Engineer: The target is the PTS glucose transporter subunit IIABC from unclassified Lactobacillus, with this sequence: MFGLKKKNKLVRLGAIATGQLMPITAVADQVFSQKMMGDGFAITPSTGQIVAPAAGEIKTIAATKHAIMMTTATGLELMLHLGLDTVELNGAPFTIQVNVGDQVKLGTPLVTMDLAAIQAAGKATTVMTVVTNMDQVTNLTTANNQAITAGEVAVEATLA
The starting binder is a nanobody: QVQLQESGGGLVQTGGSLRLSCKASGRTSGISFRAWSRQAPGKQREFVASINWRRGSKYYSGSVKGRFTVSRDNAKETVYLQMNDLKPEDSAVYYCAAIFMSFDGQGSGNAVYWGRGTQVTVSS

Backbone model:
């Protein structure tokens, strides 16, 4: 029974932070909430440790440290976006824990966010996980509003 | 900065087809995604389709998947929306968008530029 599952693989994406999980449509920024760059999910974090949502490779880290691109071992391209409008903080609240090219696993530490500093600057701390190559996905489950711990399964993707 | 010009809208019968075009001009380097959204009277603007400008990957709302096709001509800075099997509920003003991801430290986290829109009316 080898061939039945090879082309419609289920892939799990984990929460990148501990906090309150929500659907991407609830994000207070139209580019995310209208899925203009892809579908995904979001978390209002209760702590500042950001972790990898899946096994894969770190591809890009923004110069301002507010966003990371990675490719999962299963071929999904993910954007991890840390806060809303946090590019304006020029990297100050972020401490990067990985390098471009690093291989990571679900739960590998990536970035520490200083939540208090972001809030003091008047910025939302919402973190987004966006699949930017949705043509590789036939279905992505919608995240429910709930408490979640970093590394717990947030959504499942069915690969095309 | 970036100027977006939609064209190709009009009146069409149910079951018909239209092709929308959107040419970008001005400061177009660094566009990450091009997208189509639409707004019917009394409704919020809703996502229709997007294309990753560099990689070509495409994404569709469930309501248009299988009927609409987004495509690109990078040399002409033009994104297209081929709309087939049109239904009255597809009637809306269609807007194109250009999206810059904020990986280079330029300004706000996301920059979105919208066109002025083109009307599509699907008659019964």
């Amino acid at each position: 029974m080898f061939g039945l599952k090879k082309k419609n693989k289920l892939v799990r994406l984990g929460a990148i932070a501990t906090g309150q999980l929500m659907p991407i449509t609830a994000v207070a920024d139209q580019v995310f909430s209208q899925k203009m760059m892809g579908d995904g999910f979001a978390i209002t974090p209760s702590t500042g440790q950001i972790v990898a949502p899946a096994a894969g490779e770190i591809k890009t880290i923004a110069a301002t440290k507010h966003a990371i691109m990675m490719t999962t071992a299963t071929g999904l391209e993910l954007m991890l976006h840390l806060g809303l409008d946090t590019v304006e903080l020029n990297g100050a609240p972020f401490t990067i824990q990985v390098n471009v090219g690093d291989q990571v696993k679900l739960g590998t530490p990536l970035v520490t966010m200083d939540l208090a500093a972001i809030q003091a600057a008047g910025k939302a701390t919402t973190v987004m996980t966006v699949v930017t190559n949705m043509d590789q996905v036939t279905n992505l489950t919608t995240a429910n509003n709930q408490a979640i711990t970093a590394g717990e399964v947030a959504v499942e993707a069915t690969l095309a | 900065q970036v100027q977006l010009q939609e064209s190709g809208g009009g009146l069409v019968q149910t079951g018909g087809s239209l092709r929308l075009s959107c040419k970008a001009s001005g400061r177009t380097s660094g566009i990450s995604f091009r997208a189509w959204s639409r707004q019917a009277p009394g409704k919020q603007r809703e996502f229709v389709a997007s294309i990753n400008w560099r990689r070509g990957s495409k994404y569709y709302s469930g309501s248009v998947k299988g009927r609409f096709t987004v495509s690109r001509d990078n040399a002409k800075e033009t994104v297209y929306l081929q709309m087939n099997d049109l239904k009255p509920e597809d009637s809306a003003v269609y807007y194109c968008a250009a999206i810059f991801m904020s990986f280079d430290g330029q300004g706000s986290g996301n920059a979105v530029y919208w066109g002025r829109g083109t009307q599509v009316t699907v008659s019964s």
Structures and binding effects alike are computed, not measured, and may be wrong.
The first round makes two substitutions, A35S in CDR1 and Y59K in CDR2, counting straight along the chain. Ala35 only grazes the target's Met36, while Tyr59 lies against the target's Lys35, Gly38 and Met134. I need a binder at least as good as the parent sequence. Is this variant predicted to clear that bar?

Analyst: No, it is predicted to fall well short, so the parent sequence stays. Lys59 still reaches the same three target residues, and Ser35 grazes Met36 as Ala35 did. The likely problem is the loss of tyrosine's large aromatic ring, though the round cannot separate the two substitutions.

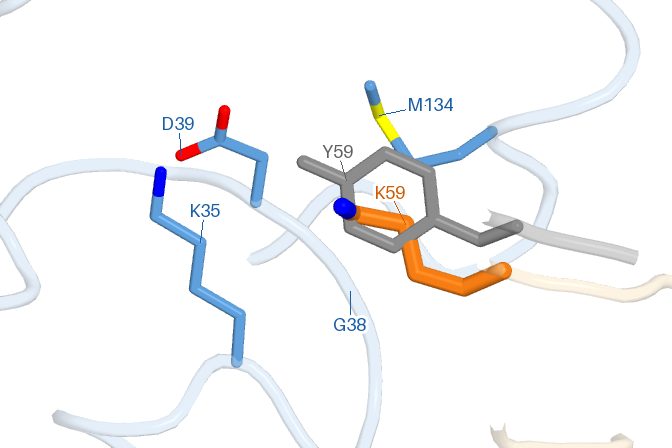
Close-up of Y59K, with the old side chain gray, the new one orange and the target's Lys35, Gly38, Asp39 and Met134 blue. In every panel, a dashed line is a polar contact in that particular model; the text counts only contacts that most of the models share.

Engineer: Next is F33L, alone, in CDR1. Phe33 sits against the target's Met37 and Thr132. Is the variant expected to keep, gain or lose binding?

Analyst: It is likely to lose binding, and by a large margin; the parent sequence is unchanged. Leu33 contacts Met36 and Met37 but no longer Thr132. Elsewhere on the binder, Ile99 loses Met37 and Val112 loses Val31. Leucine is smaller than phenylalanine and has no ring, which probably leaves this spot less well filled.

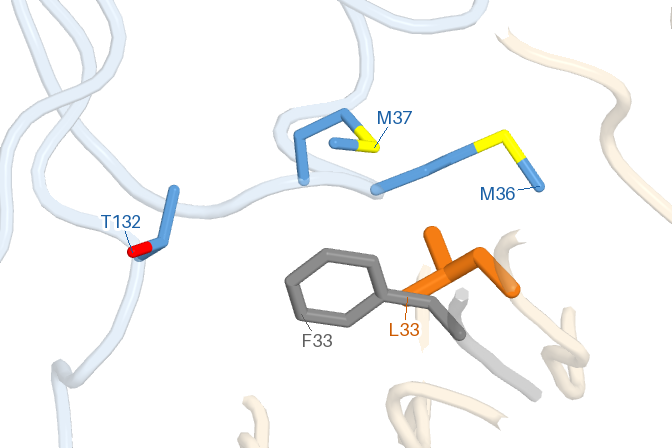
Close-up of F33L, with the target's Met36, Met37 and Thr132.

Engineer: Now two substitutions in CDR3, A97D and F103V. Ala97 has only a faint contact with the target's Met36. Phe103 reaches into a group made up of the target's Thr60, Ala62, Ala67, Met69 and Met79. Does this variant lose predicted affinity?

Analyst: Yes, affinity is predicted to be lost, clearly though not drastically, and the parent sequence stands. Val103 keeps Ala67, Met69 and Met79 but gives up Thr60 and Ala62. Asp97 now rests on Met36, while the binder's Trp114 loses that methionine. The smaller valine may fill the site less well, but Asp97 could share the blame.

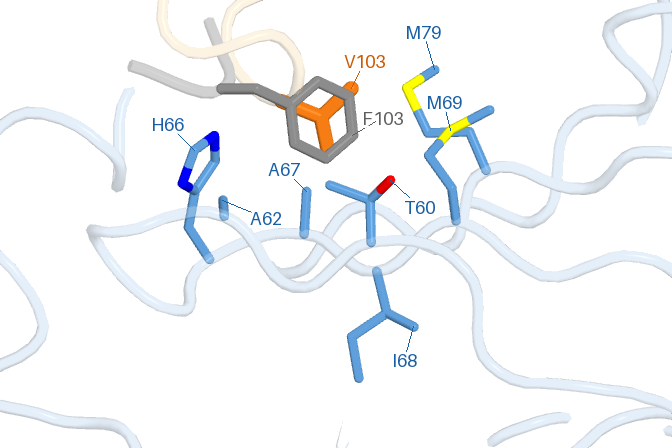
Close-up of F103V, with the target's Thr60, Ala62, His66, Ala67, Ile68, Met69 and Met79.

Engineer: Q106G is also in CDR3, but Gln106 has no steady contact with the target. If it were made, would you call the result a stronger or weaker binder?

Analyst: Stronger, by prediction, and plainly so. Q106G is carried forward into a new parent sequence. Gly106 touches nothing on the target either. The one gain is at the binder's Phe47, whose backbone now forms a hydrogen bond with the target's Gln34. The contacts do not show how residue 106 would bring that about, so the cause stays open.

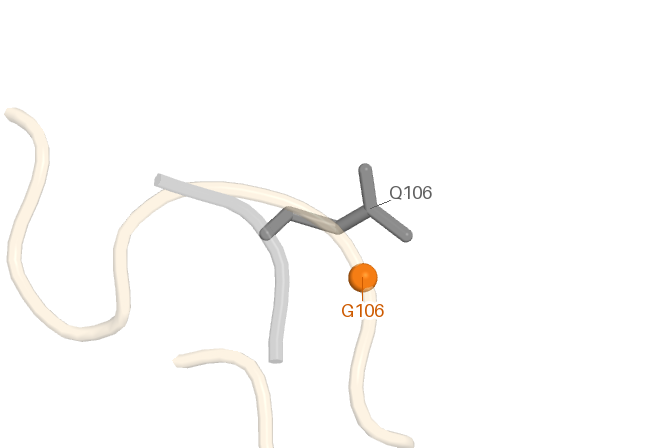
Close-up of Q106G, with no target residue close enough to be drawn.

Engineer: With Gly106 in place, Y59E returns to the CDR2 tyrosine, this time alone. Tyr59 still lies against the target's Lys35, Gly38 and Met134. Would predicted binding get stronger?

Analyst: No, it would weaken instead, and severely, so the parent sequence with Gly106 remains. Glu59 makes only slight contact with Lys35 and Met134. Its negative charge ought to suit the positive Lys35, yet that does not appear to make up for the missing aromatic ring.

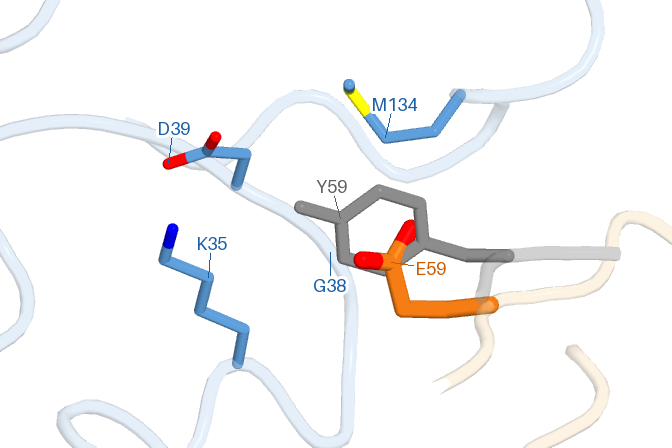
Close-up of Y59E, with the target's Lys35, Gly38, Asp39 and Met134.

Engineer: F103W puts a larger aromatic in CDR3. In the current parent sequence, Phe103 contacts the target's Ala67, Met69 and Met79. Does the substitution push predicted affinity up or down?

Analyst: Down, by a clear but not extreme step, and the parent sequence keeps Phe103. Trp103 holds all three contacts and adds Thr60, while the backbone hydrogen bond from Phe47 to Gln34 disappears. Tryptophan may simply be too bulky here, so that extra contact comes at the expense of fit.

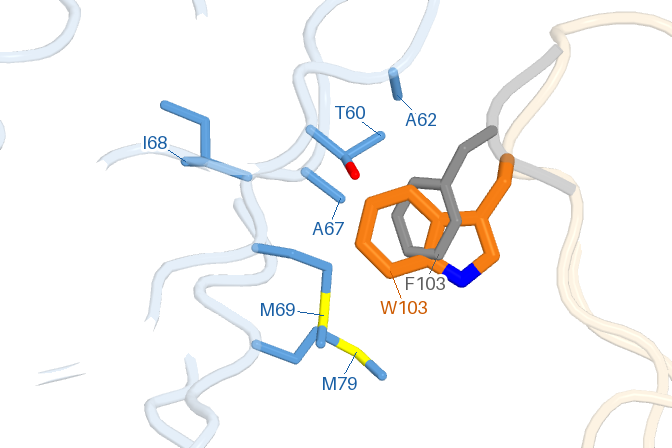
Close-up of F103W, with the target's Thr60, Ala62, Ala67, Ile68, Met69 and Met79.

Engineer: The next round pairs F33H in CDR1 with S108R in CDR3. Phe33 touches the target's Met37 and Thr132, and Ser108 just brushes Val87. Is the pair predicted to be at least as good as the parent sequence?

Analyst: No, it falls far short in the prediction, and nothing is carried forward. His33 keeps Met37 but not Thr132, and Arg108 finds no steady contact. The Phe47 backbone hydrogen bond is lost, as is Ser57's contact with the target's Asn133. Histidine is smaller and more polar than phenylalanine, a probable handicap beside a methionine, but S108R may contribute.

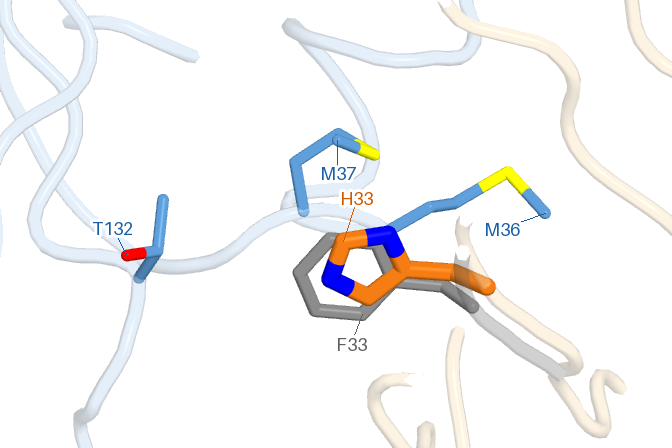
Close-up of F33H, with the target's Met36, Met37 and Thr132.

Engineer: A35P in CDR1 and S50F in CDR2 come together. Ala35 grazes the target's Met36, and the side chain of Ser50 hydrogen-bonds to that same residue's backbone. Is the variant expected to keep, gain or lose binding?

Analyst: It is likely to lose a great deal of binding, so the parent sequence holds. Pro35 and Phe50 both press on Met36, and Phe50 also meets Met37 and Gly38. The binder's Asn52 even gains a hydrogen bond to the backbone of Thr132. Against that, Phe47 loses its contacts with Gln34 and Met36, and Tyr59 loses Gly38. A phenylalanine side chain cannot replace serine's hydrogen bond, which may matter, though the two substitutions are not separated.

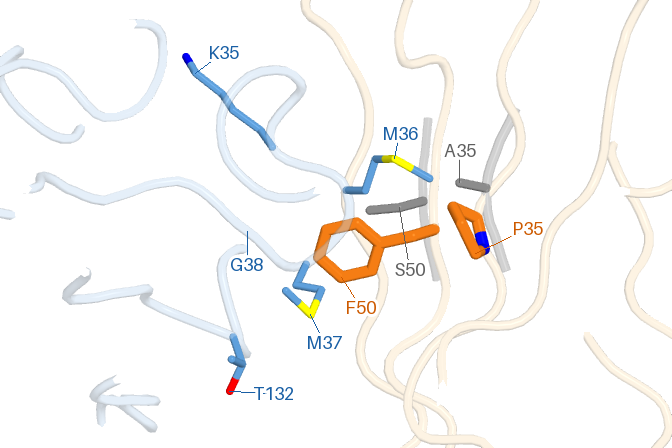
Close-up of S50F and A35P, with the target's Lys35, Met36, Met37, Gly38 and Thr132.

Engineer: Two more in CDR3: I99R and N110T. Ile99 nestles against the target's Val31, Met36 and Met37, while Asn110 has no steady contact. Does this variant lose predicted affinity?

Analyst: Yes, a large loss is predicted, and the parent sequence is kept. Arg99 still lies along Val31 and Met37 but leaves Met36, and Thr110 contacts nothing steadily. Ser50's hydrogen bond, Phe47's backbone hydrogen bond and Tyr59's contact with Gly38 all go. A charged side chain is probably a poor match for these hydrophobic neighbours, although N110T is not ruled out as a contributor.

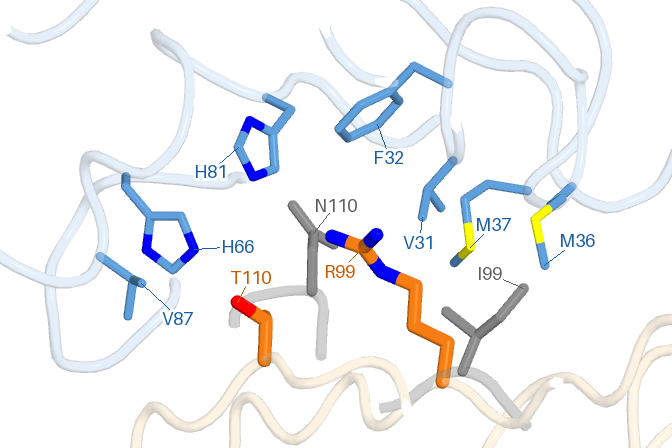
Close-up of I99R and N110T, with the target's Val31, Phe32, Met36, Met37, His66, His81 and Val87.

Engineer: G105S sits in CDR3 next to Gly106, and Gly105 has no steady contact with the target. Would the result be a stronger or weaker binder?

Analyst: Weaker, by a plain margin in the prediction, so Gly105 stays in the parent sequence. Ser105 makes no steady contact either, and the recorded difference is the loss of Phe47's backbone hydrogen bond to Gln34. The contacts give no direct reason for the result.

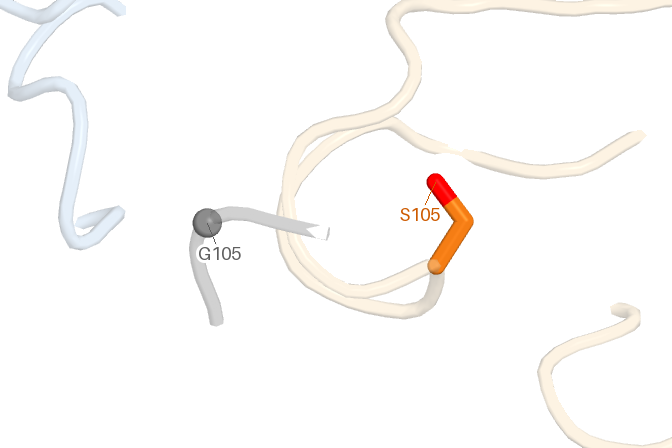
Close-up of G105S, the old binder laid onto the new pose, with no target residue close enough to be drawn.

Engineer: Further along CDR3 is G109D. Gly109 only skims the target's Val87. If the binder carried this substitution, would its predicted binding get stronger?

Analyst: No, it would weaken, clearly but not drastically, and the parent sequence is unchanged. Asp109 gains a hydrogen bond to the target's His81, another to the backbone of Asp85, and contact with Asp85 and Val87. It also brings one negative charge close to another at Asp85, and that repulsion may offset the new bonds. Phe47's backbone hydrogen bond is lost as well.

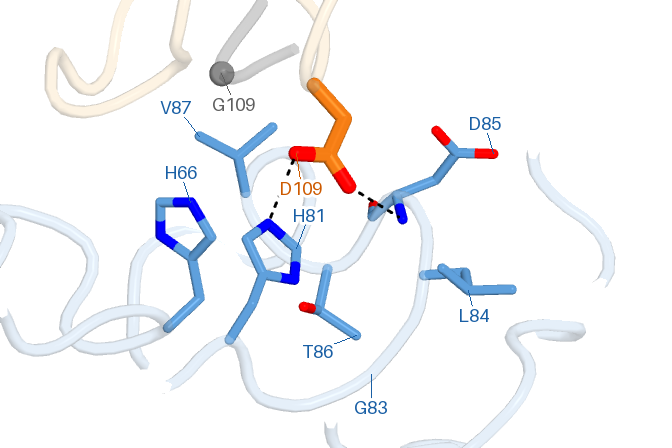
Close-up of G109D, with the target's His66, His81, Gly83, Leu84, Asp85, Thr86 and Val87.

Engineer: S57K is a single substitution in CDR2, where Ser57 rests on the target's Asn133. Does it push predicted affinity up or down?

Analyst: Down, and sharply; Ser57 remains in the parent sequence. The model finds no reliable placement for this variant, so there are no trustworthy new contacts to describe. Lysine is much longer than serine and charged, which may not suit this position, but the contacts cannot confirm it.

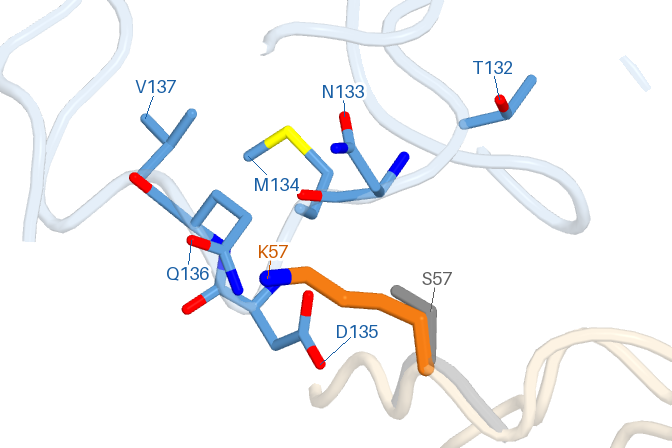
Close-up of S57K, the variant laid onto the earlier design's pose, with the target's Thr132, Asn133, Met134, Asp135, Gln136 and Val137.

Engineer: F33W in CDR1 now comes with A97L in CDR3. Phe33 contacts the target's Met37 and Thr132, and Ala97 barely meets Met36. Does the pair match the parent sequence in the predictions?

Analyst: Yes, and it plainly surpasses it. Both substitutions join Q106G in a new parent sequence. Trp33 keeps Met37 and Thr132, and Leu97 settles against Met36, while Trp114 loses that residue. Larger hydrophobic side chains probably suit this methionine-rich surface, but the round does not say which substitution matters more.

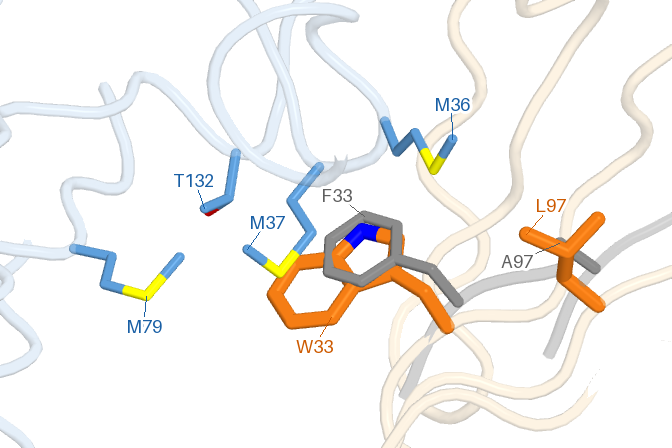
Close-up of F33W and A97L, with the target's Met36, Met37, Met79 and Thr132.

Engineer: W33F can help there, since it reverts residue 33 and leaves Leu97 in place. Trp33 touches the target's Met37 and Thr132. Is binding expected to be kept, gained or lost?

Analyst: Likely lost, by a large margin, so Trp33 stays in the parent sequence. Phe33 holds Met37 but lets go of Thr132. With Leu97 present, the larger tryptophan ring seems to be needed. Leu97 alone therefore does not account for the previous gain, though it may still contribute.

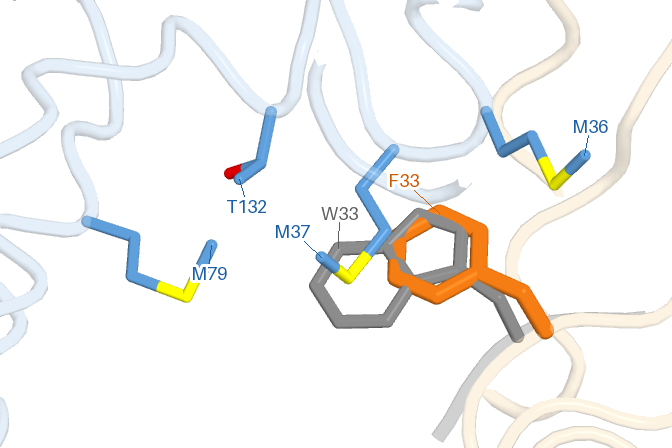
Close-up of W33F, with the target's Met36, Met37, Met79 and Thr132.

Engineer: W33N is joined by K58P in CDR2. Trp33 has the contacts just described, and Lys58 lightly touches the target's Asp135. Does this variant lose predicted affinity?

Analyst: Yes, heavily, and the parent sequence stands. The side chain of Asn33 hydrogen-bonds to Met36's backbone and still touches Met37, but not Thr132. Pro58 sits more firmly on Asp135, while the binder's Arg45 loses its backbone hydrogen bond to Gln34. Asparagine's new bond probably cannot replace a large aromatic ring, though K58P may add to the damage.

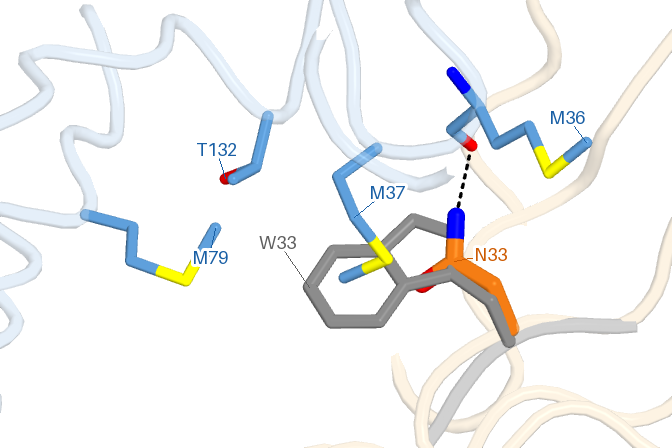
Close-up of W33N, with the target's Met36, Met37, Met79 and Thr132.

Engineer: S57R and Y59D change CDR2 together. Ser57 rests on the target's Asn133, and Tyr59 on Lys35, Gly38 and Met134. Would you expect a stronger or weaker binder?

Analyst: Much weaker, according to the prediction, so neither is adopted. Arg57 keeps Asn133 and gains a salt bridge with the target's Glu77. Asp59, however, has only marginal contact with Gly38, Thr132 and Met134. The lost tyrosine ring is the likelier weakness, and the salt bridge does not rescue the pair.

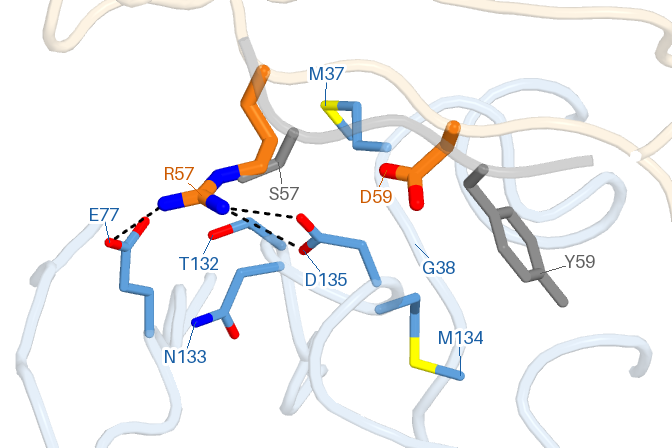
Close-up of Y59D and S57R, with the target's Met37, Gly38, Glu77, Thr132, Asn133, Met134 and Asp135.

Engineer: I99E is tried with N110T in CDR3. Ile99 contacts the target's Met36 and Met37. In this parent sequence, Asn110 hydrogen-bonds to His81 and touches Val87. Would predicted binding get stronger?

Analyst: No, it would weaken greatly, and the parent sequence is retained. The model cannot place this variant dependably, so its contacts are unknown. Placing a charged glutamate where isoleucine met two methionines is a plausible cause, but losing Asn110 could matter too.

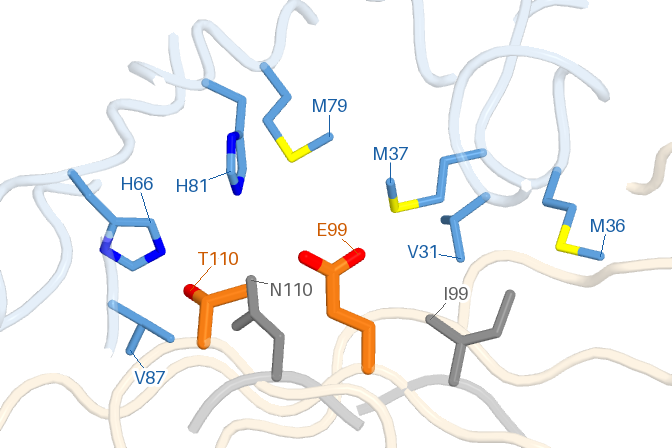
Close-up of N110T and I99E, with the target's Val31, Met36, Met37, His66, Met79, His81 and Val87.

Engineer: Y59H in CDR2 is paired with V112I in CDR3. Tyr59 contacts the target's Lys35, Gly38 and Met134, and Val112 sits on Val31. Is predicted affinity pushed up or down?

Analyst: Down, plainly but less severely than in the last round, so the parent sequence stays. His59 keeps all three contacts, and Ile112 adds the target's Gln30 to Val31. Arg45's backbone hydrogen bond to Gln34 is lost. Histidine's ring is smaller than tyrosine's and may fill the site less well, though V112I is not cleared.

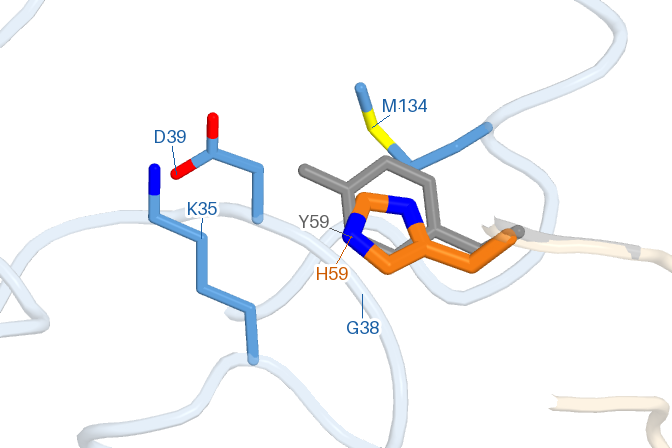
Close-up of Y59H, with the target's Lys35, Gly38, Asp39 and Met134.

Engineer: Which sequence is best overall, then?

Analyst: The current parent sequence, which differs from the start by F33W, A97L and Q106G. It is predicted to bind better than the starting design, and its modelled interface is confident. The sequence is: QVQLQESGGGLVQTGGSLRLSCKASGRTSGISWRAWSRQAPGKQREFVASINWRRGSKYYSGSVKGRFTVSRDNAKETVYLQMNDLKPEDSAVYYCLAIFMSFDGGGSGNAVYWGRGTQVTVSS

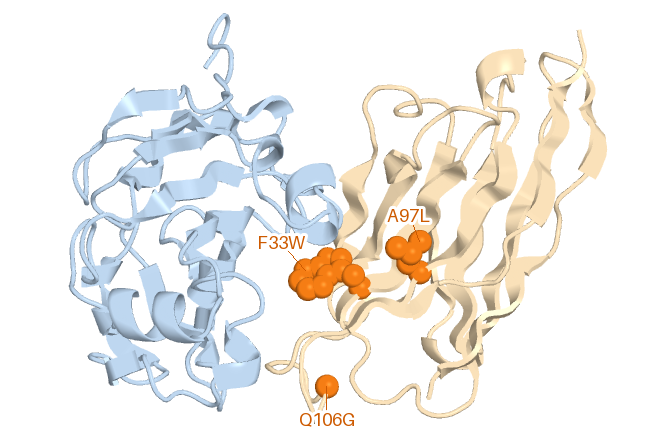
The whole final complex, with the target pale blue, the binder pale orange and the side chains that differ from the start shown as orange spheres.

Engineer: What does this target want from a binder?

Analyst: The predictions favor large hydrophobic side chains over the target's methionine-rich surface. At position 33, beside Met37 and Thr132, they favor tryptophan; phenylalanine, leucine, histidine and asparagine all do worse, the last two in paired rounds. Position 59 favors tyrosine against Lys35, Gly38 and Met134. Glutamate fails there alone, and lysine, aspartate and histidine fail in company.

Position 103 favors phenylalanine among Ala62, Ala67, Met69 and Met79. Tryptophan alone is worse, and so is valine paired with A97D. Position 99 favors isoleucine on Met36 and Met37, with arginine and glutamate both doing badly, though each came with N110T. Leu97 fits the same pattern on Met36, but its own share is untested.

Engineer: And the smaller or polar positions?

Analyst: Small serines are favored at 50, which hydrogen-bonds to Met36's backbone, and at 57, beside Asn133. Lysine at 57 fails alone; the evidence against Phe50 and Arg57 comes from pairs. In CDR3, glycine is favored at 105, 106 and 109, although the contacts do not explain the first two. The salt bridge from Arg55 to Glu77 and Met101's contacts with Met37 and Met79 also belong to the final interface, but neither residue was varied.

Engineer: What should a designer avoid?

Analyst: The predictions advise against charged side chains at 99, against giving up the aromatic rings at 33 and 59, and against a negative charge near Asp85. They also warn against judging by added contacts alone: Trp103 and Asp109 both gain some and are still predicted to bind less well.